# Substitutions in a nanobody against an aminoglycoside adenylyltransferase

The target is aminoglycoside (3'') (9) adenylyltransferase from Acinetobacter.

Target sequence: MQSLNHDESHQLESVKQLLQQVFQDKLYAIYLYGSYVDGGLKRKSDLDILVIIERAITASERQQIAKVLLQISVPVGHASARALEITILDKNSITALQPPYPYQLQYGEWLRDELLNGAQLNSQYDPDISILLKQAQLQHVTILGPDLNHWLPAISHKQVKDALRETYPEIIAHWKDDQDERNQILALCRIAYTLNKKTIVSKDTAAMWCLKFLDQDNQALLQLMIDEYTGRGNEQSWPDLHLALSKIVEILKQNIEPLLSDDLGNR

Starting nanobody, numbered sequentially rather than by an antibody scheme: EVQLVESGGGLVQPGGSLTLSCAASGFTFRIYNMAWYRQAPGKKRELVAFIRSDGSIGYMDSVKGRFTISRDNAKNSVYLQMNSLRAEDTAVYYCAARFNRHGFPSWGQGTLVTVSS

Predicted structure:
């Protein structure tokens, strides 16, 4: 695991100071998770921050936090500073409720245009929070507060699977639509891995595992995407990329979909 | 499969009005954040207005007070009421939908709005 550079360290300290100022004694914990702790940050990776507080957040606090985060965070791909992804959860909600869990606030650079045009970062119930919490339980760095696994009961595979039932159809519906096809294929590989192995690993590790289900041509394409993701190769053009990737998607769907539909437990 | 179908574009004189509609299918509309973008010839696509699943609304500065975005979750539709139209509003207008923090928006095919005397 690499250390944060100077600008990234300054960003994290600024976030910590903001949260301490806003929440004071109700700030329970801050963790880093995701790419930082699992294979290392890539140039286009976010710095993923999980924040635990012991109360609900107010509308005024959401506005204040969003305004300051727009100044601290930078767009994806910046030369030295990092795009931030921040999820704030109320400890009482996630320990007392059943999934899907609510978040109090979620910030990311995909929201920048909306935030600059007056969006509020309102609380929402989000099935993805179960997956986020499971990832953080498997590997995290504690910035502030007690260890995550000291207070958060283990997120079960059933909870992760239930969350994937809600999110997987949307990934399949959208993987072609936005010139992010390669990242979406890697995300599908992670889903396949998660359902088969009942744990969550990095996108590249999951994709390496998926190679064994593919014929030689599809292996070559997936390996290229793994190499691009890990920095071992340059992004290369591919003739008829959507058609080629559609073959891989169909194979992944054939692996994933039975595992999602086999919920009634004849096991 | 996600489908977004825009309608309501056309030719209108400066100062006129149009209502754009976007009919959505293939996803759980009420939990999606919806937006209108526009792209004039030779320019980048820009956000015009958004309406989030939680009811949050916003507009780009040049359209505030003239445009109104709304949604009807029962009809799986989002609307853009455009009043006091100007020549610089001429563009192809696109409906966009986004569900979660990991995805990019899905796009419709667009509807042309031309403001010309």
């Amino acid at each position: 695991m690499q250390s944060l550079n100077h600008d990234e360290s300054h960003q994290l300290e600024s976030v910590k100071q903001l949260l301490q100022q806003v929440f004071q004694d109700k700030l329970y914990a801050i963790y880093l998770y995701g790419s930082y702790v699992d294979g290392g940050l890539k140039r286009k990776s976010d710095l993923d921050i999980l924040v635990i507080i012991e109360r609900a957040i107010t509308a005024s606090e959401r506005q204040q936090i969003a305004k300051v985060l727009l100044q601290i965070s930078v767009p994806v791909g910046h030369a030295s500073a990092r795009a931030l992804e921040i999820t704030i959860l109320d400890k009482n909600s996630i320990t007392a409720l059943q999934p899907p869990y609510p978040y109090q606030l979620q910030y990311g650079e995909w929201l920048r245009d909306e935030l600059l045009n007056g969006a509020q970062l309102n609380s929402q119930y989000d099935p993805d929070i179960s997956i986020l919490l499971k990832q953080a339980q498997l590997q995290h760095v504690t910035i502030l507060g007690p260890d995550l696994n000291h207070w958060l009961p283990a997120i079960s595979h059933k909870q992760v699977k239930d969350a994937l039932r809600e999110t997987y159809p949307e990934i399949i519906a959208h993987w072609k639509d936005d010139q992010d096809e390669r990242n979406q294929i890697l995300a599908l590989c992670r889903i396949a891995y998660t359902l088969n192995k009942k744990t969550i690993v990095s996108k590249d590790t999951a994709a390496m595992w998926c190679l064994k289900f593919l014929d030689q041509d599809n292996q070559a394409l997936l390996q290229l995407m793994i190499d691009e993701y890990t920095g071992r190769g340059n992004e290369q053009s591919w003739p008829d990329l959507h058609l080629a990737l559609s073959k891989i998607v169909e194979i992944l769907k054939q692996n994933i979909e039975p595992l999602l539909s086999d919920d009634l437990g004849n096991r | 499969e996600v489908q977004l179908v825009e309608s309501g574009g056309g030719l209108v004189q400066p100062g006129g009005s149009l209502t754009l509609s976007c009919a959505a299918s293939g996803f759980t509309f009420r939990i999606y954040n919806m937006a209108w973008y526009r792209q004039a010839p030779g320019k980048k696509r820009e956000l015009v207005a958004f309406i989030r699943s939680d009811g949050s609304i916003g507009y780009m500065d040049s359209v505030k007070g003239r445009f109104t975005i709304s949604r009807d979750n029962a009809k799986n539709s989002v609307y853009l009421q455009m009043n006091s139209l100007r020549a610089e509003d001429t563009a192809v207008y696109y409906c966009a939908a986004r569900f979660n923090r990991h995805g990019f928006p899905s796009w419709g095919q667009g509807t042309l709005v031309t403001v010309s005397s």

All structures and effects below are computed predictions, and none has been confirmed by experiment.

## Round 1

With the starting nanobody as the reference, what do D54N and S56Q in CDR2 and R101I in CDR3 do together?

Result: A large predicted loss. In the reference, binder D54 hydrogen-bonds to target N122, S56 to the target Q120 backbone, and R101 forms salt bridges with target E85 and D128. The variant cannot be placed reliably. Removing the charge beside these acids is a plausible cause, though the substitutions are not separated.

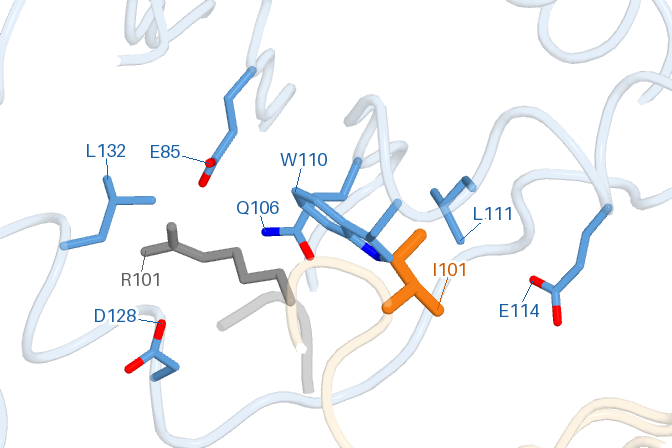
R101I overlaid on the reference pose, with the old side chain gray, the new one orange and target residues, including E85, W110 and D128, blue. Throughout, dashed lines are the polar contacts of just the one model drawn; the text counts only contacts that most of the models share.

## Round 2

How do R101S and G103A, both in CDR3, fare?

Result: The pair is predicted to be strongly deleterious. Binder G103 has no lasting target contact, whereas R101 has its salt bridges and lies against target Q106 and W110. No dependable pose emerges, perhaps because serine lacks arginine's reach and charge.

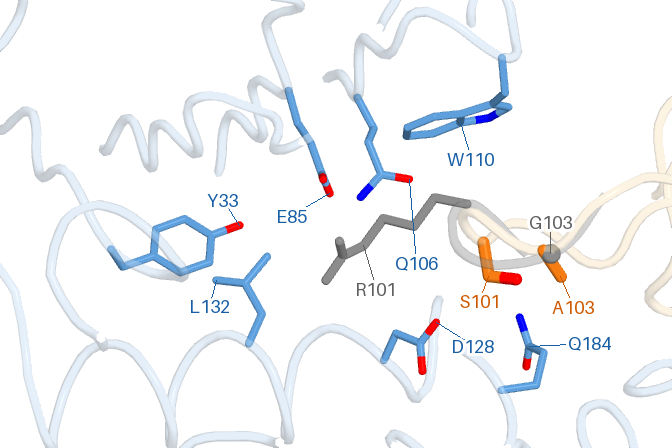
R101S and G103A near target E85, Q106, W110 and D128.

## Round 3

What does H102R in CDR3 do alone?

Result: It is predicted to impair binding. Binder H102 hydrogen-bonds to target D128. Arginine might seem a natural partner for that acid, but the variant's placement is uncertain, so contacts cannot explain the loss.

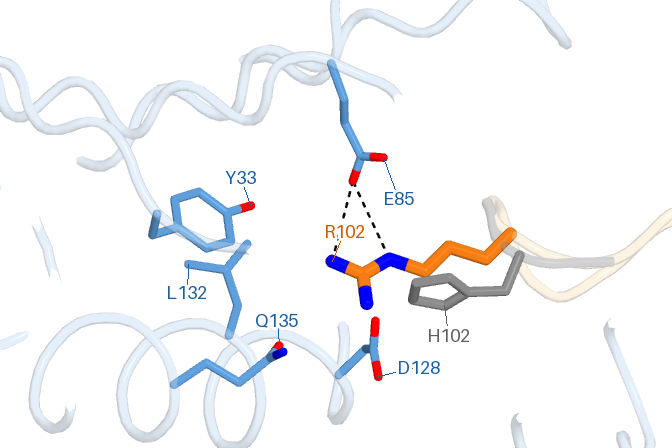
H102R near target E85, D128 and L132.

## Round 4

What follows from adding a hydroxyl in CDR3 with F104Y?

Result: The substitution is predicted to be neutral and is not kept. Both rings rest against target D180. Tyrosine also reaches target D178, and binder R98 gains a hydrogen bond to the target W110 backbone, without evident benefit.

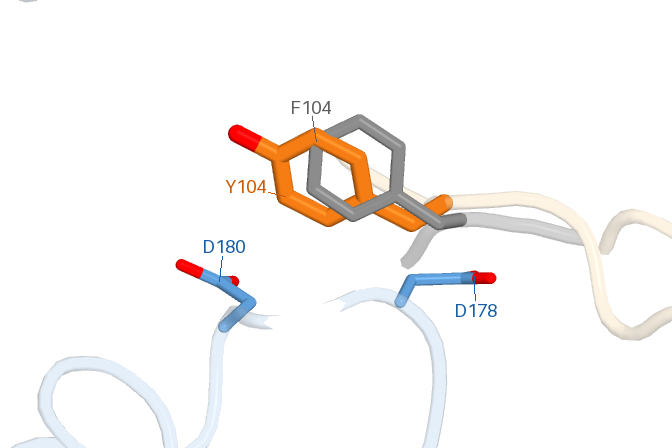
F104Y beside target D178 and D180.

## Round 5

How does CDR2 respond to S56R?

Result: The change is predicted to destabilize the complex. Binder S56 hydrogen-bonds to the target Q120 backbone, while the arginine variant has no trustworthy pose. A long, charged side chain may fit poorly so near the target's main chain.

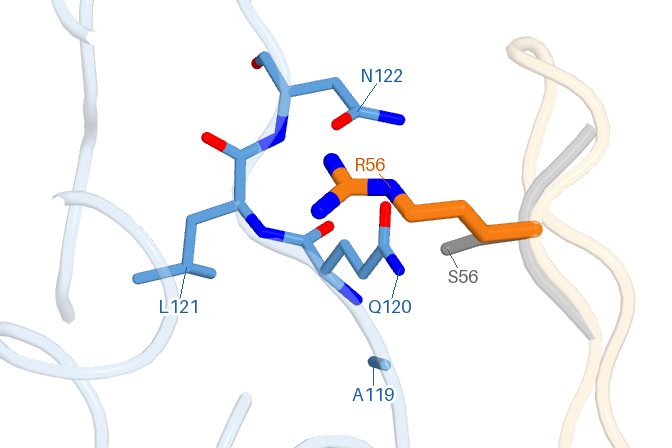
S56R overlaid on the reference pose, beside target A119, Q120 and N122.

## Round 6

What is the effect of R98T in CDR3?

Result: It is predicted to be severely damaging. Binder R98 lies against target W110, and with threonine the complex is no longer modelled with confidence. Arginine's long chain and flat end suit an aromatic surface, which short, branched threonine probably cannot cover.

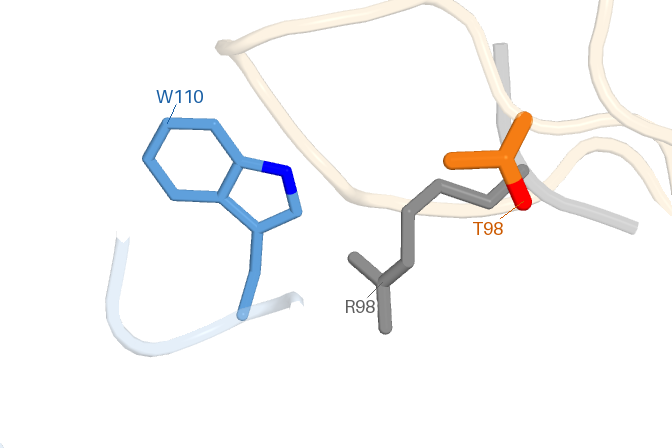
R98T beside target W110.

## Round 7

What happens when Y32H in CDR1 is combined with S56N and H102R?

Result: A large predicted gain, and this design becomes the reference. Binder H32 retains tyrosine's hydrogen bond to target H174 but gives up target E170, which now bonds to the binder T28 backbone. Binder N56 preserves the bond to the target Q120 backbone, and D54 gains one to target Q124. Binder R102 loses histidine's bond to target D128 and only grazes target W110 and Q184.

The smaller ring at 32 may let CDR1 settle against the target helix. Since H102R alone is a predicted loss, its companions presumably outweigh or alter its effect.

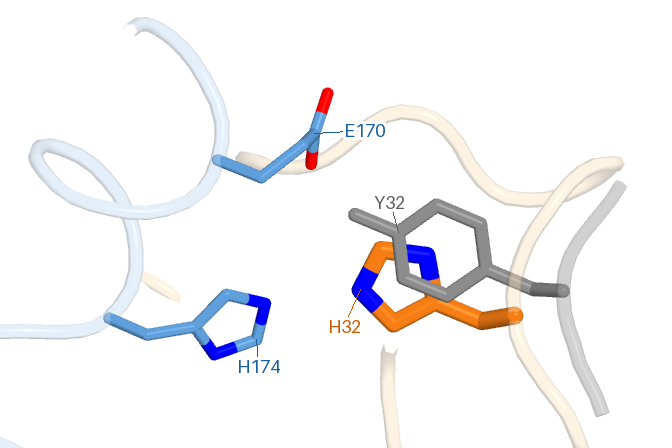
Y32H beside target E170 and H174.

## Round 8

What does G103A do by itself in this reference?

Result: It is predicted to be beneficial and is carried forward. Neither glycine nor alanine contacts the target consistently, but neighbouring binder R102 gains a hydrogen bond to target Q184. Alanine restricts backbone freedom and may steady the loop. This also points to R101S as the likelier cause of the loss in round 2.

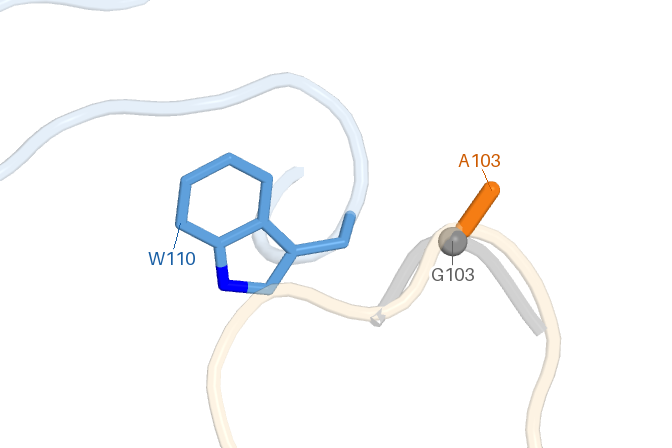
G103A near target W110.

## Round 9

What if H32Y restores the original CDR1 residue?

Result: The reversal is predicted to be deleterious, so H32 stays. Tyrosine hydrogen-bonds to target E170 instead of H174, and leans on both. Binder V2 gains a backbone bond to target A173, but binder F27 and S106 lose their interactions with target H174, and R102 its bond to target Q184. This isolates a preference for histidine, possibly because it leaves room for its neighbours around H174.

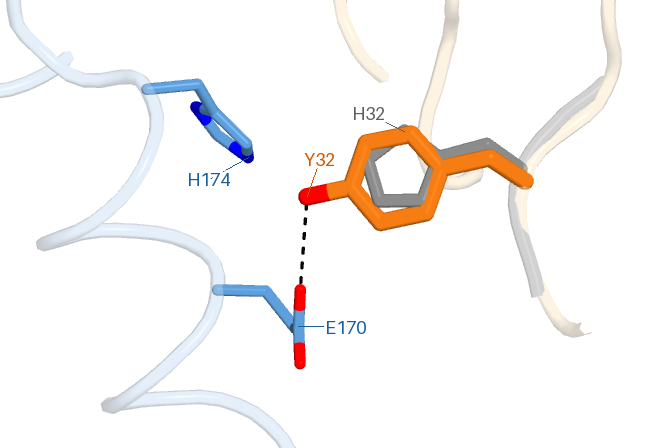
H32Y beside target E170 and H174.

## Round 10

How do N56Q in CDR2 and N100R in CDR3 perform together?

Result: They are predicted to improve binding, and both enter the reference. Binder Q56 keeps the bond to the target Q120 backbone and adds packing against that residue. Where binder N100 hydrogen-bonds to target D128, R100 forms a salt bridge, lies along target P127 and D128, and bonds to target T167. Hydrogen bonds from binder D54 to target N122 and from R102 to target Q184 disappear. Either longer side chain could account for the gain.

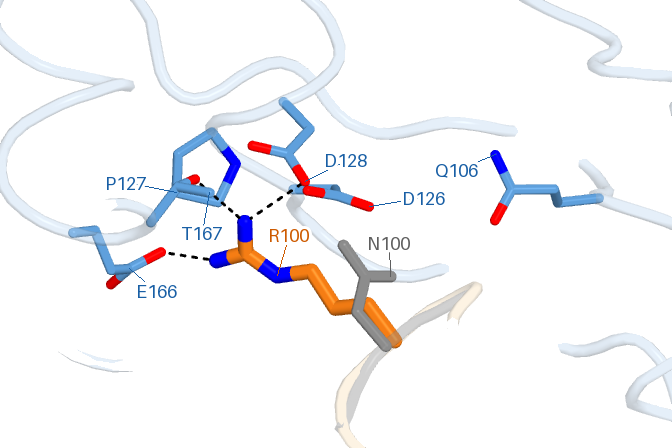
N100R among target P127, D128 and T167.

## Round 11

What comes of the hydrophobic substitutions H32L and Q56F?

Result: They are predicted to destabilize the complex greatly. Binder L32 loses the hydrogen bond to target H174 and finds no stable replacement. F56 trades target Q120 for packing on G118 and A119, and the binder T28 backbone releases target E170. Neither new side chain can hydrogen-bond, which may be the shared problem.

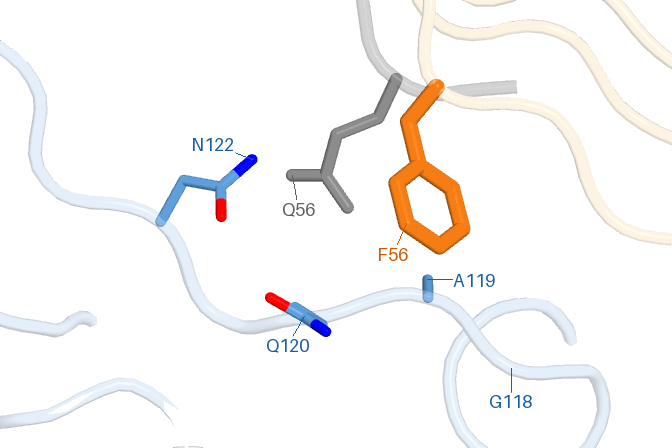
Q56F beside target G118, A119 and Q120.

## Round 12

What do I31Y, Y59L and R101Y, one in each CDR, do?

Result: A large predicted loss. Binder Y31 loses isoleucine's packing on target E170, while position 59 only brushes target N117 either way. Y101 still touches target E85 and W110 and hydrogen-bonds to D128, but cannot form the E85 salt bridge. Despite new contacts elsewhere, binder T28 and H32 lose their bonds to target E170 and H174. Both the missing charge and the loosened CDR1 may contribute.

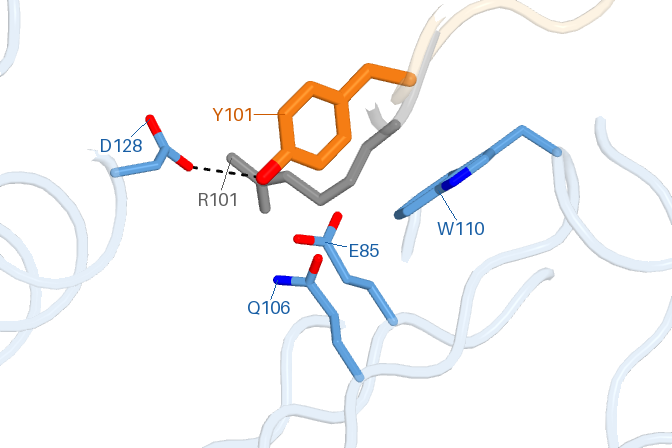
R101Y among target E85, Q106, W110 and D128.

## Round 13

How do the conservative substitutions F50Y in CDR2 and R98K in CDR3 fare?

Result: They are predicted to be highly damaging. Binder Y50 keeps phenylalanine's packing on target E114, N117 and A119, adding hydrogen bonds to the N117 and A119 backbones. K98 leaves target W110 for a salt bridge with target E114. CDR1 contacts also shift, with binder T28 losing target E170 and F27 losing target H174. The new polar contacts apparently do not compensate. A need for arginine against W110 would fit round 6, but F50Y may share responsibility.

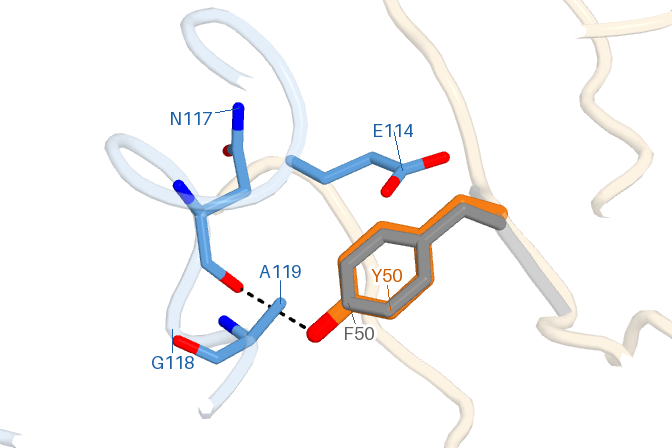
F50Y beside target E114, N117 and A119.

## Round 14

What is the combined effect of T28S in CDR1, D54Q in CDR2 and S106R in CDR3?

Result: The set is predicted to impair binding sharply. Binder S28 lacks threonine's hydrogen bonds to target E170, and Q54 loses an already faint contact with target N122 and Q124. R106 rests against target D177 and D178 without serine's bonds to H174 and D177. Binder V2, I31 and H32 also lose contacts with the target helix bearing E170 and H174, suggesting that this patch is disturbed as a whole.

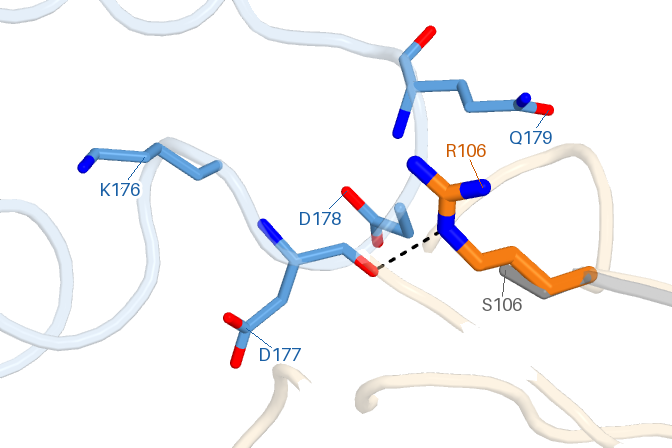
S106R near target D177 and D178, with the old binder overlaid on the new pose.

## Round 15

What does reversing a CDR3 charge with R100E do?

Result: It is predicted to be tolerated, with no clear change, and the reference keeps R100. Glutamate abandons target P127, D128 and T167 and merely skims target W110, while binder R101 gains a salt bridge with target D126. That bridge may compensate, or the R100 contacts may matter less than they appear to.

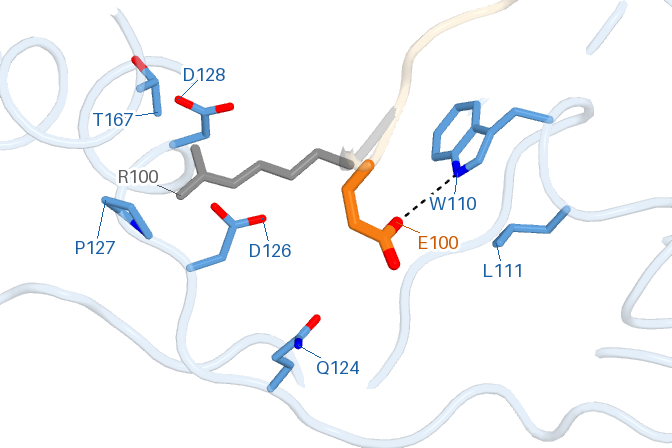
R100E near target W110, D126, D128 and T167.

## What this target wants from a binder

The best design comes from round 10. It carries Y32H, S56Q, N100R, H102R and G103A, with a confidently modelled interface and a large predicted gain over the start.

Final sequence: EVQLVESGGGLVQPGGSLTLSCAASGFTFRIHNMAWYRQAPGKKRELVAFIRSDGQIGYMDSVKGRFTISRDNAKNSVYLQMNSLRAEDTAVYYCAARFRRRAFPSWGQGTLVTVSS

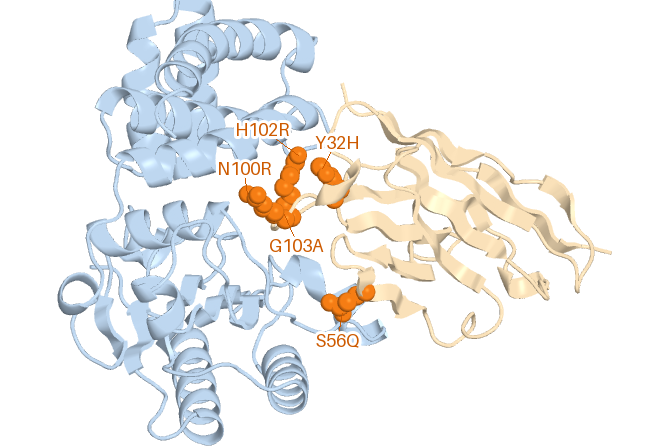
The final complex, with the target pale blue, the binder pale orange and side chains that differ from the start as orange spheres.

The predictions favor arginine at binder 98, against target W110, and at 101, where it reaches both W110 and target E85. Every variant replacing either is a large predicted loss, although only 98 is tested alone. Along target E170, H174 and D177, they favor histidine at binder 32, accompanied by T28, I31 and a small, hydrogen-bonding S106.

At binder 56, the favored designs offer a neutral polar side chain to the target Q120 backbone, while F50 covers target E114, N117 and A119. Alanine is preferred to glycine at binder 103, perhaps for loop shape. Position 100 accepts either charge, 104 accepts phenylalanine or tyrosine, and arginine at 102 appears in a gain only alongside other changes.

The predictions argue against arginine at 56 and, less directly, hydrophobic replacements at 32 and 56. They also disfavor gaining new contacts at the expense of those with target W110, E170 and H174.